Student: The target is a glyoxalase-like domain protein from the Terrabacteria group.

Target sequence: MSEPTPAPVNTVTWWELPVTDLDQAKSFYGAVFGWTFTPFGEGYEGILNGSEMIGGLWQAPELAPSDGIRVYVNVADLEATLAAAEAAGGTVRNTREEVGGDMGWWAQIVDPGGRLVGLCTDNAAA

Starting minibinder: NINLYGSAAGTLFGVMLSRLYSRYYKDNVEIFIKLARIAFLAVPDEKKLKRFADFFRDLRKKGLSDEEIIKELEKFIEKLR

The predicted pose of the binder on its target:
Amino acid sequence: MSEPTPAPVNTVTWWELPVTDLDQAKSFYGAVFGWTFTPFGEGYEGILNGSEMIGGLWQAPELAPSDGIRVYVNVADLEATLAAAEAAGGTVRNTREEVGGDMGWWAQIVDPGGRLVGLCTDNAAA
Amino acid sequence: NINLYGSAAGTLFGVMLSRLYSRYYKDNVEIFIKLARIAFLAVPDEKKLKRFADFFRDLRKKGLSDEEIIKELEKFIEKLR
């Protein structure tokens, strides 16, 4: 069975922790939660809990106070979500763009506190 | 290279990882990790990331095995570097 599995709607489908010291973060989270890590490349580690991939650890050269866990949320209606974000006090950083490979579309918003949130959808624009 | 955090290319990479894992390889994390490593070679180039995704789709449509897909994507990405 190799058919793609639909992503749940309004659900985080990936997340990332930005850190300034990658080795320190790996040691901390490994000790506290038993997570293990596998490099995808310089400065980016996949986070494993057992055999399950749960997110990524990203080395950033510096962190602003609003930088924290970055989430990617799958949504049903991307344009409605962007409009709702603006109505609720956020901003749209970019509108709909293709992921490629029939993997759907993505966009970005910033919440009122300055947190960047990634959005994706399986649905074409209405 | 991590200056890409918050950039369009960084966001595209995160969405792509989400799609690869949850849609295709939730039951085979080892293949996912290999693909993620190859895709990371295209960062920070948003256009190369999209081309990776397009070629991945094309290879799957041809019915190649996961190991063949990895091999072809490795060759493809190295030529783009």
């Amino acid at each position: 069975m190799s058919e793609p599995t639909p992503a749940p709607v309004n659900t985080v489908t990936w997340w990332e922790l930005p850190v300034t010291d990658l080795d320190q973060a790996k040691s901390f989270y490994g000790a506290v939660f038993g997570w293990t890590f596998t490099p995808f490349g310089e400065g980016y580690e996949g986070i494993l809990n057992g055999s399950e991939m749960i997110g990524g650890l990203w080395q950033a050269p510096e962190l602003a106070p609003s930088d924290g866990i970055r989430v990617y949320v799958n949504v049903a209606d991307l344009e409605a979500t962007l409009a709702a974000a603006e109505a609720a006090g956020g901003t749209v950083r970019n509108t709909r763009e293709e992921v490629g490979g029939d993997m759907g579309w993505w966009a970005q918003i910033v919440d009122p506190g300055g947190r960047l949130v990634g959005l994706c959808t399986d649905n074409a624009a209405a | 290279n991590i200056n890409l955090y918050g950039s369009a290319a960084g966001t595209l990479f995160g969405v792509m990882l989400s799609r690869l894992y949850s849609r295709y390889y939730k039951d085979n994390v080892e293949i996912f990790i290999k693909l993620a490593r190859i895709a990371f070679l295209a960062v920070p180039d948003e256009k190369k990331l999209k081309r990776f995704a397009d070629f991945f789709r094309d290879l799957r449509k041809k019915g190649l095995s996961d190991e063949e897909i990895i091999k072809e994507l490795e060759k493809f990405i190295e030529k783009l570097r």

Tutor: All structures and binding changes here are computed predictions, not measurements.

Student: The first trial makes I2V and L20A in the binder. Ile2, in the opening loop, has no steady contact, and Leu20, in helix 1, rests on target Met103. Do these edits improve complementarity?

Tutor: No, predicted binding is about unchanged, so the start remains the working design. Val2 reaches target Pro61, while Ala20 nearly loses Met103. A small gain may offset a small loss.

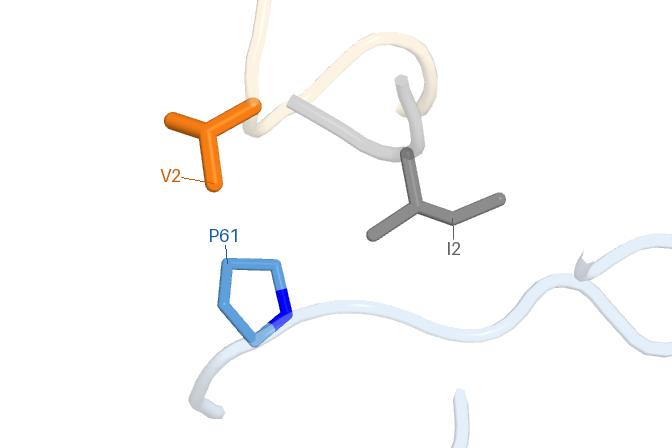
I2V near target Pro61, with the old binder laid onto the new pose; old side chains are gray, new ones orange and target residues blue. Each close-up shows one of several predicted models, with close polar atoms joined by dashes; only those that persist from model to model count as bonds in the text.

Student: Next are R23K and E46D. Arg23 touches target Pro4, Thr5, Asp102 and Met103 and pairs with Asp122. Glu46, in helix 3, sits near the target's like-charged Glu97. Keep, cut, or indifferent?

Tutor: Indifferent; modelled binding is flat, so neither is kept. Lys23 loses Asp102 and Met103 but preserves the salt bridge, which may be what matters. Asp46 withdraws from Glu97 without evident benefit.

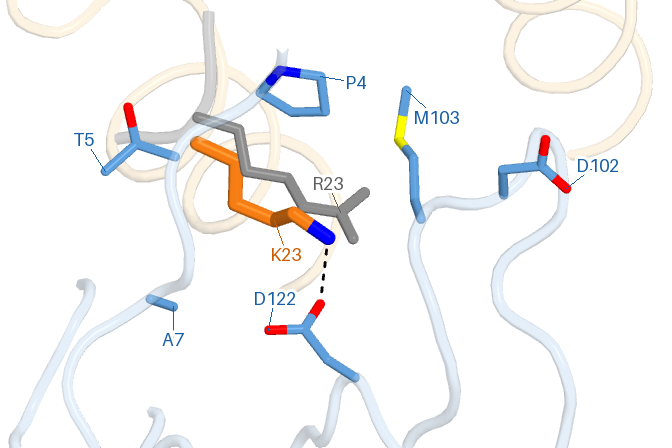
R23K with target Pro4, Thr5, Asp102, Met103 and Asp122.

Student: Could G6N and Y21R boost binding? Gly6 makes a backbone hydrogen bond to target Arg93. Tyr21, in helix 1, lies against target Met53 and bonds to its backbone.

Tutor: Yes, binding is predicted to improve, and both enter the working design. Asn6 hydrogen-bonds to target Arg70, while Arg21 keeps the Met53 bond and lies against Trp14. The added polar contact and arginine's fit against an aromatic ring could each help.

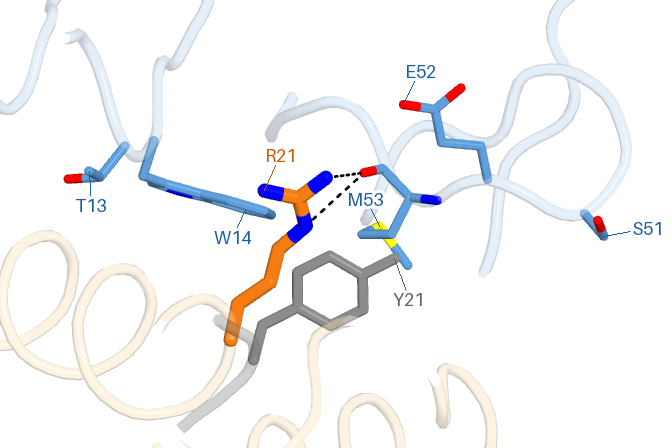
Y21R with target Trp14, Glu52 and Met53.

Student: Do L12I and D54E improve the fit? Leu12 contacts target Val99 and Trp106, and Asp54 bonds to the backbone of target Gly101.

Tutor: No, computed binding holds level, and both are set aside. Ile12 retains only Trp106, and Glu54 loses the bond. Those contacts may be dispensable, or offset by small gains elsewhere.

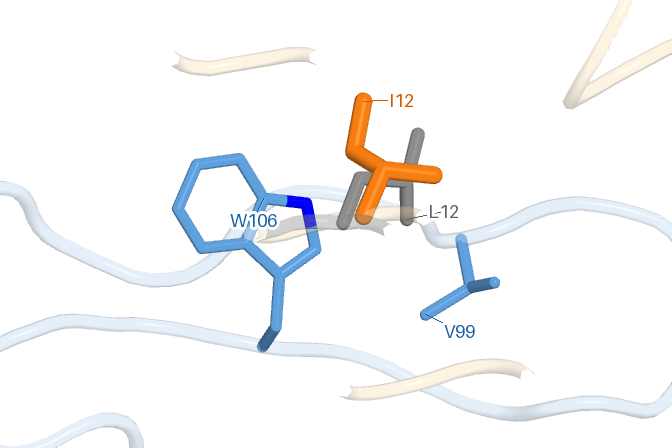
L12I with target Val99 and Trp106.

Student: What is your call on L4R and I33V? Leu4 grazes target Trp58, and Ile33, in helix 2, covers target Thr38, Phe40 and Met53.

Tutor: Indifferent; predicted binding is flat, and the working design stands. Arg4 leans on Trp58 and bonds to the backbone of target Glu42, while the shorter Val33 gives up Met53. The effects may cancel.

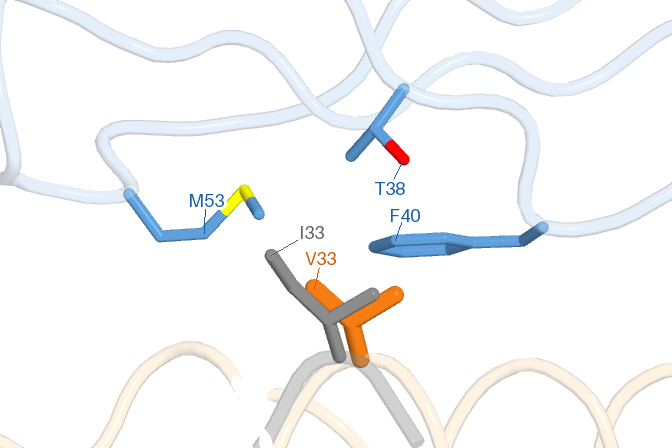
I33V with target Thr38, Phe40 and Met53.

Student: Could S18L and F40H strengthen binding? Ser18 hydrogen-bonds to target Thr13. The binder's Phe40 sits against the target's Phe40, Gly41 and Tyr44.

Tutor: No, they likely weaken it in the model, so both go. Leu18 touches target Thr13, Trp14, Tyr72 and Cys120 but loses the hydrogen bond, and the more polar His40 loses Tyr44. Extra bulk may not repay those losses.

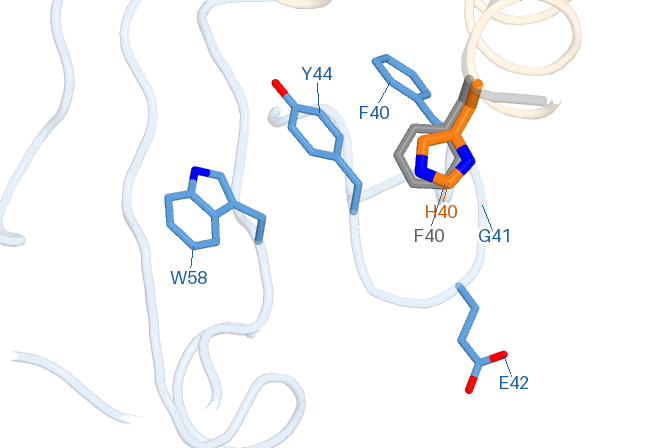
F40H with target Phe40, Gly41 and Tyr44.

Student: Do Y5F and S22Q improve complementarity? Tyr5 touches target Pro18, Trp58, Asp67 and Arg70, bonding to Arg70 through both side chain and backbone. Ser22 only brushes target Thr5 and Ala7.

Tutor: Yes, predicted binding improves, and both are carried forward. Phe5 keeps Pro18, Trp58 and the backbone bond to Arg70, while the longer Gln22 reaches target Ala7 and Pro8. The binder's Asn3 and Asn6 gain bonds to the target's Glu62 backbone and Asp67, respectively. Removing the hydroxyl may let the loop settle, though Gln22 could also account for the gain.

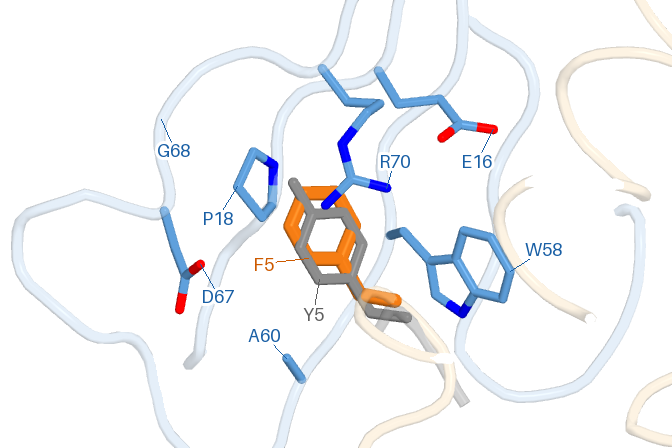
Y5F with target Pro18, Trp58, Asp67 and Arg70.

Student: Keep or cut Q22M and I33T? Gln22 rests on target Ala7 and Pro8, and Ile33 on target Thr38, Phe40 and Met53.

Tutor: Indifferent; computed binding barely moves, so neither is adopted. Met22 trades Ala7 for target Thr13, and Thr33 holds only Phe40. With the valine result, this suggests position 33 tolerates smaller side chains.

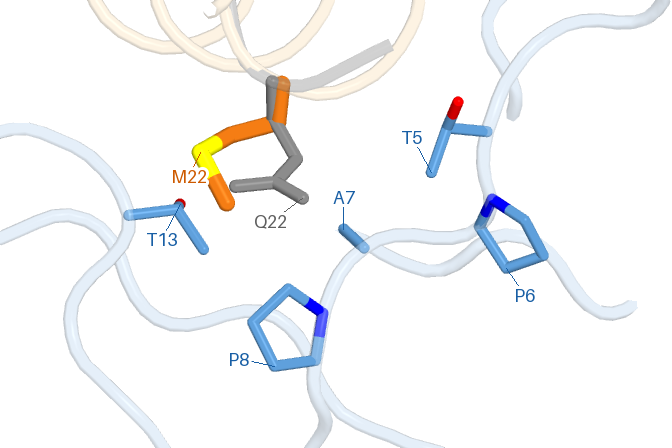
Q22M with target Ala7, Pro8 and Thr13.

Student: Could N3I and F5L raise affinity? Asn3 touches target Pro61 and bonds to the Glu62 backbone. Phe5 sits among target Pro18, Trp58 and Arg70.

Tutor: No, predicted affinity falls sharply, and both are dropped. Ile3 has no steady contact, and the binder's Asn6 loses target Asp67. Leu5 keeps the same partners but may fill the space less well than a ring. Either edit could unsettle the loop.

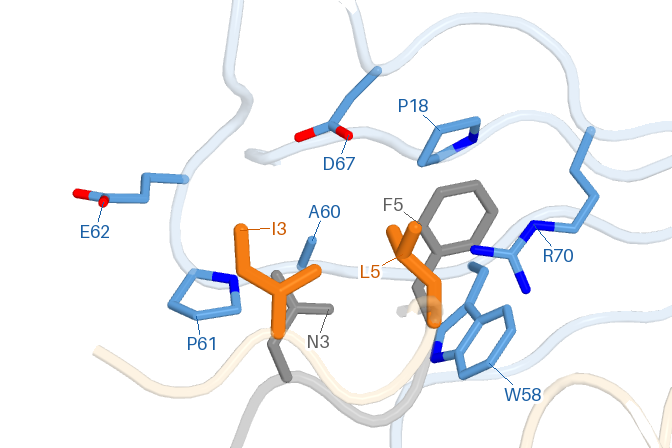
F5L and N3I with target Pro18, Trp58, Pro61, Glu62 and Arg70.

Student: Do R19N and F32Y improve the interface? Arg19 pairs with target Asp122, bonds to Asn74 and the Met103 backbone, and touches Cys120. Phe32 contacts target Trp14 and Met53.

Tutor: No, modelled binding is far worse, so neither stays. Asn19, short and neutral, merely touches Met103, while Tyr32 keeps both partners. The lost polar network is the likelier cause, though the added hydroxyl may contribute.

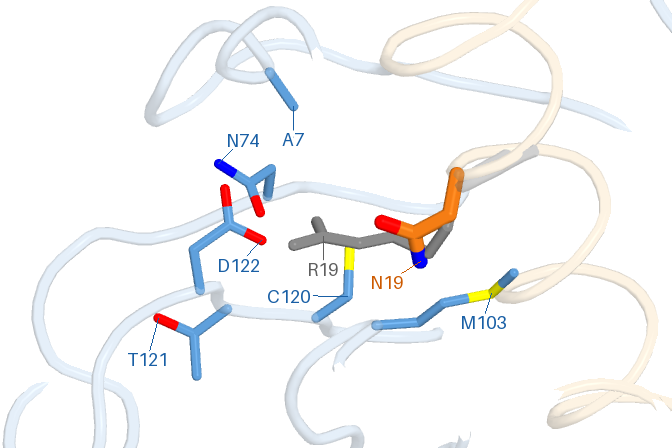
R19N with target Asn74, Met103, Cys120 and Asp122.

Student: Your call on G10A and R60Y? Gly10 hardly touches target Trp58 and Tyr72. Arg60, in helix 3, contacts target Met1 and bonds to the Ser2 backbone.

Tutor: Cut; predicted binding is much worse. Ala10 presses on Trp58, and Tyr60 only skims Ser2. The new methyl may crowd a close approach, or the hold on the target's N-terminus may matter.

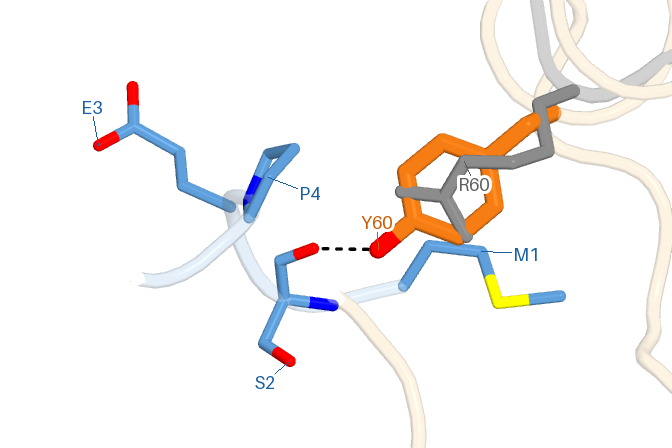
R60Y with target Met1 and Ser2.

Student: Could S7H and R19H boost binding? Ser7 grazes target Gln108, and Arg19 engages target Asn74, Met103, Cys120 and Asp122.

Tutor: No, the model expects weaker binding, and both are discarded. His7 finds no steady partner, and His19 keeps only Met103 and its backbone bond. Both replacements at 19 lose Asn74 and Asp122, suggesting that arginine's reach and charge matter.

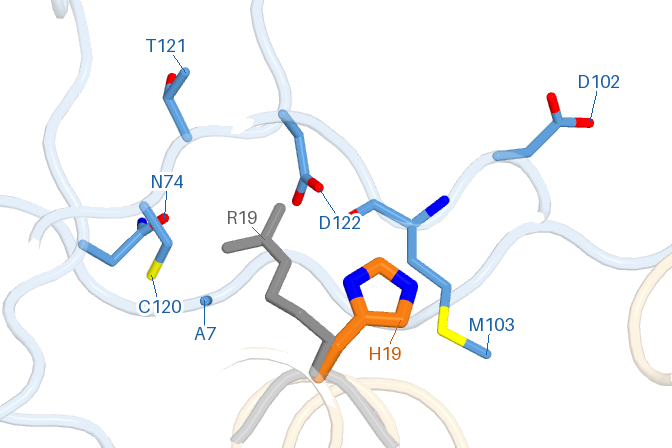
R19H with target Asn74, Met103, Cys120 and Asp122.

Student: Do N6D and R37E improve complementarity? Asn6 bonds to target Asp67, Arg70 and Arg93. Arg37, in helix 2, bonds to target Thr38 and the Pro39 backbone and touches Phe40.

Tutor: No, predicted binding worsens greatly, so both are rejected. Asp6 forms a salt bridge with Arg93 but loses Asp67 and Arg70, and Glu37 retains only Phe40. Carboxylates cannot donate hydrogen bonds as the old side chains do, which may outweigh the new pairing.

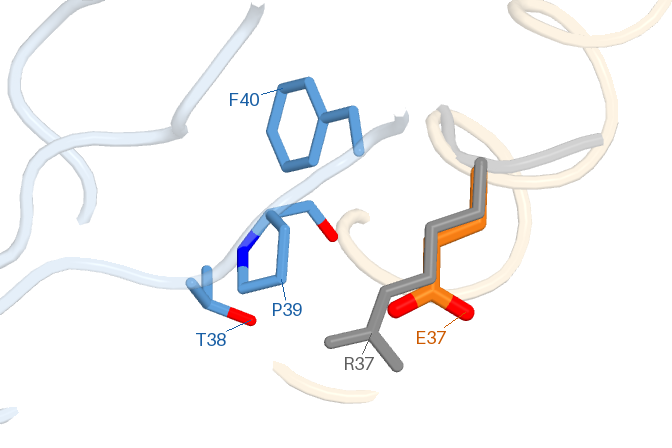
R37E with target Thr38, Pro39 and Phe40.

Student: Keep or cut L4M and F5M? Leu4 rests on target Trp58, and Phe5 on target Pro18, Trp58 and Arg70.

Tutor: Cut; computed binding drops steeply. Met4 scarcely meets Trp58, and Met5 stops packing against Arg70, though its backbone bond survives. Along with the leucine result, this hints that position 5 needs a ring, but neither replacement comes alone.

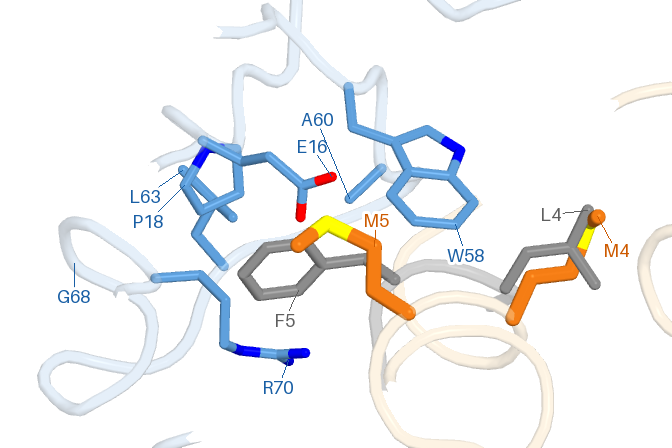
F5M and L4M with target Pro18, Trp58 and Arg70.

Student: Could L17E and K61R tighten binding? Leu17, in helix 1, nestles among target Trp14, Phe40 and Tyr44. Lys61 pairs with target Asp102.

Tutor: No, the prediction is far worse, and neither is kept. The model cannot place this binder reliably, so its contacts are unknown. Burying a charge among aromatic rings seems a likelier problem than exchanging two basic residues.

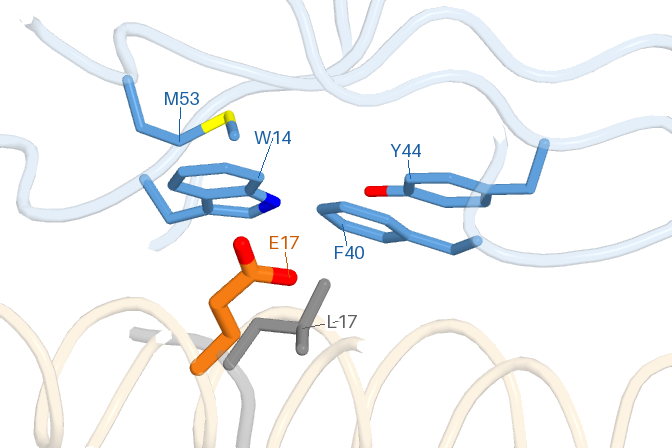
L17E laid onto the earlier design's pose, with target Trp14, Phe40 and Tyr44.

Student: Do L12V and L17M improve the fit? Leu12 touches target Val99 and Trp106, and Leu17 touches target Trp14, Phe40 and Tyr44.

Tutor: No, modelled binding is much weaker, so both go. Val12 loses Val99, and Met17 loses Tyr44. Isoleucine at 12 also loses Val99 with no net cost, so suspicion leans toward position 17, although valine's smaller size could matter too.

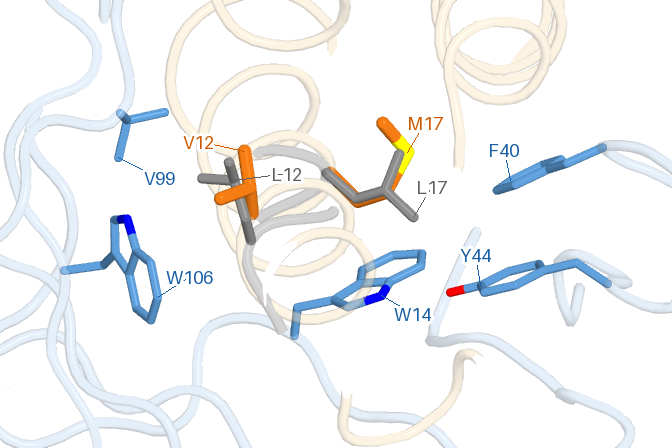
L17M and L12V with target Trp14, Phe40, Tyr44, Val99 and Trp106.

Student: What is your call on I2Y and V15K? Ile2 brushes target Pro61, and Val15, in helix 1, contacts target Tyr72 and Trp106.

Tutor: Cut; predicted binding falls a long way. Tyr2 remains peripheral. Lys15 touches the same rings but brings a charge between them, and the binder's Leu12 loses Trp106. That disturbed hydrophobic patch is the probable cause.

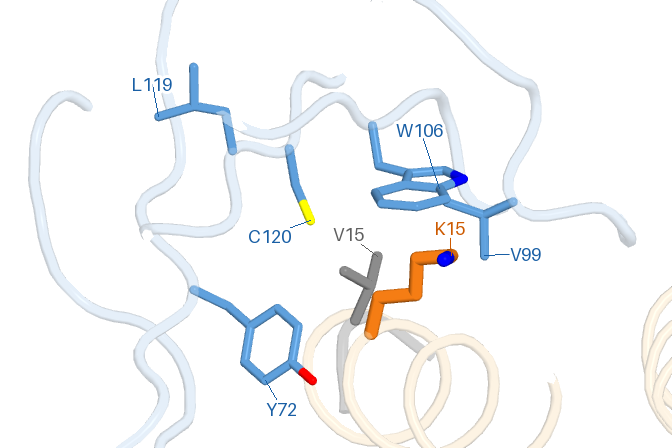
V15K with target Tyr72 and Trp106.

Student: Which design comes out best?

Tutor: The one carrying Y5F, G6N, Y21R and S22Q. It is predicted to bind far better than the start, with a confidently modelled interface.

Final sequence: NINLFNSAAGTLFGVMLSRLRQRYYKDNVEIFIKLARIAFLAVPDEKKLKRFADFFRDLRKKGLSDEEIIKELEKFIEKLR

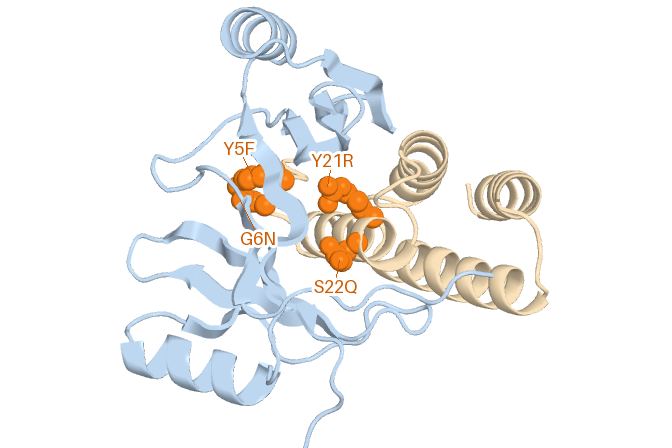
The final complex, with the target pale blue, the binder pale orange and side chains that differ from the start as orange spheres.

Student: What does this target want from a binder?

Tutor: With every edit paired, individual roles are inferences. The predictions favor a helix 1 with hydrophobic Val15 against target Tyr72 and Trp106, and Leu17 against target Trp14, Phe40 and Tyr44. They also favor a long, positive Arg19 reaching target Asn74 and Asp122, with Arg21 by target Trp14 and Glu52 and Gln22 by target Ala7 and Pro8.

In the opening loop, they favor aromatic Phe5 against target Pro18, Trp58 and Arg70, flanked by hydrogen-bonding asparagines at 3 and 6. The binder's Gly10, Ser18, Arg37, Phe40 and Arg60 look worth preserving, while positions 20, 23, 33, 46 and 54 appear more forgiving.

They disfavor charges at 15 or 17, shorter side chains at 19, loss of the ring at 5, and acids in place of the hydrogen-bond donors at 6 and 37.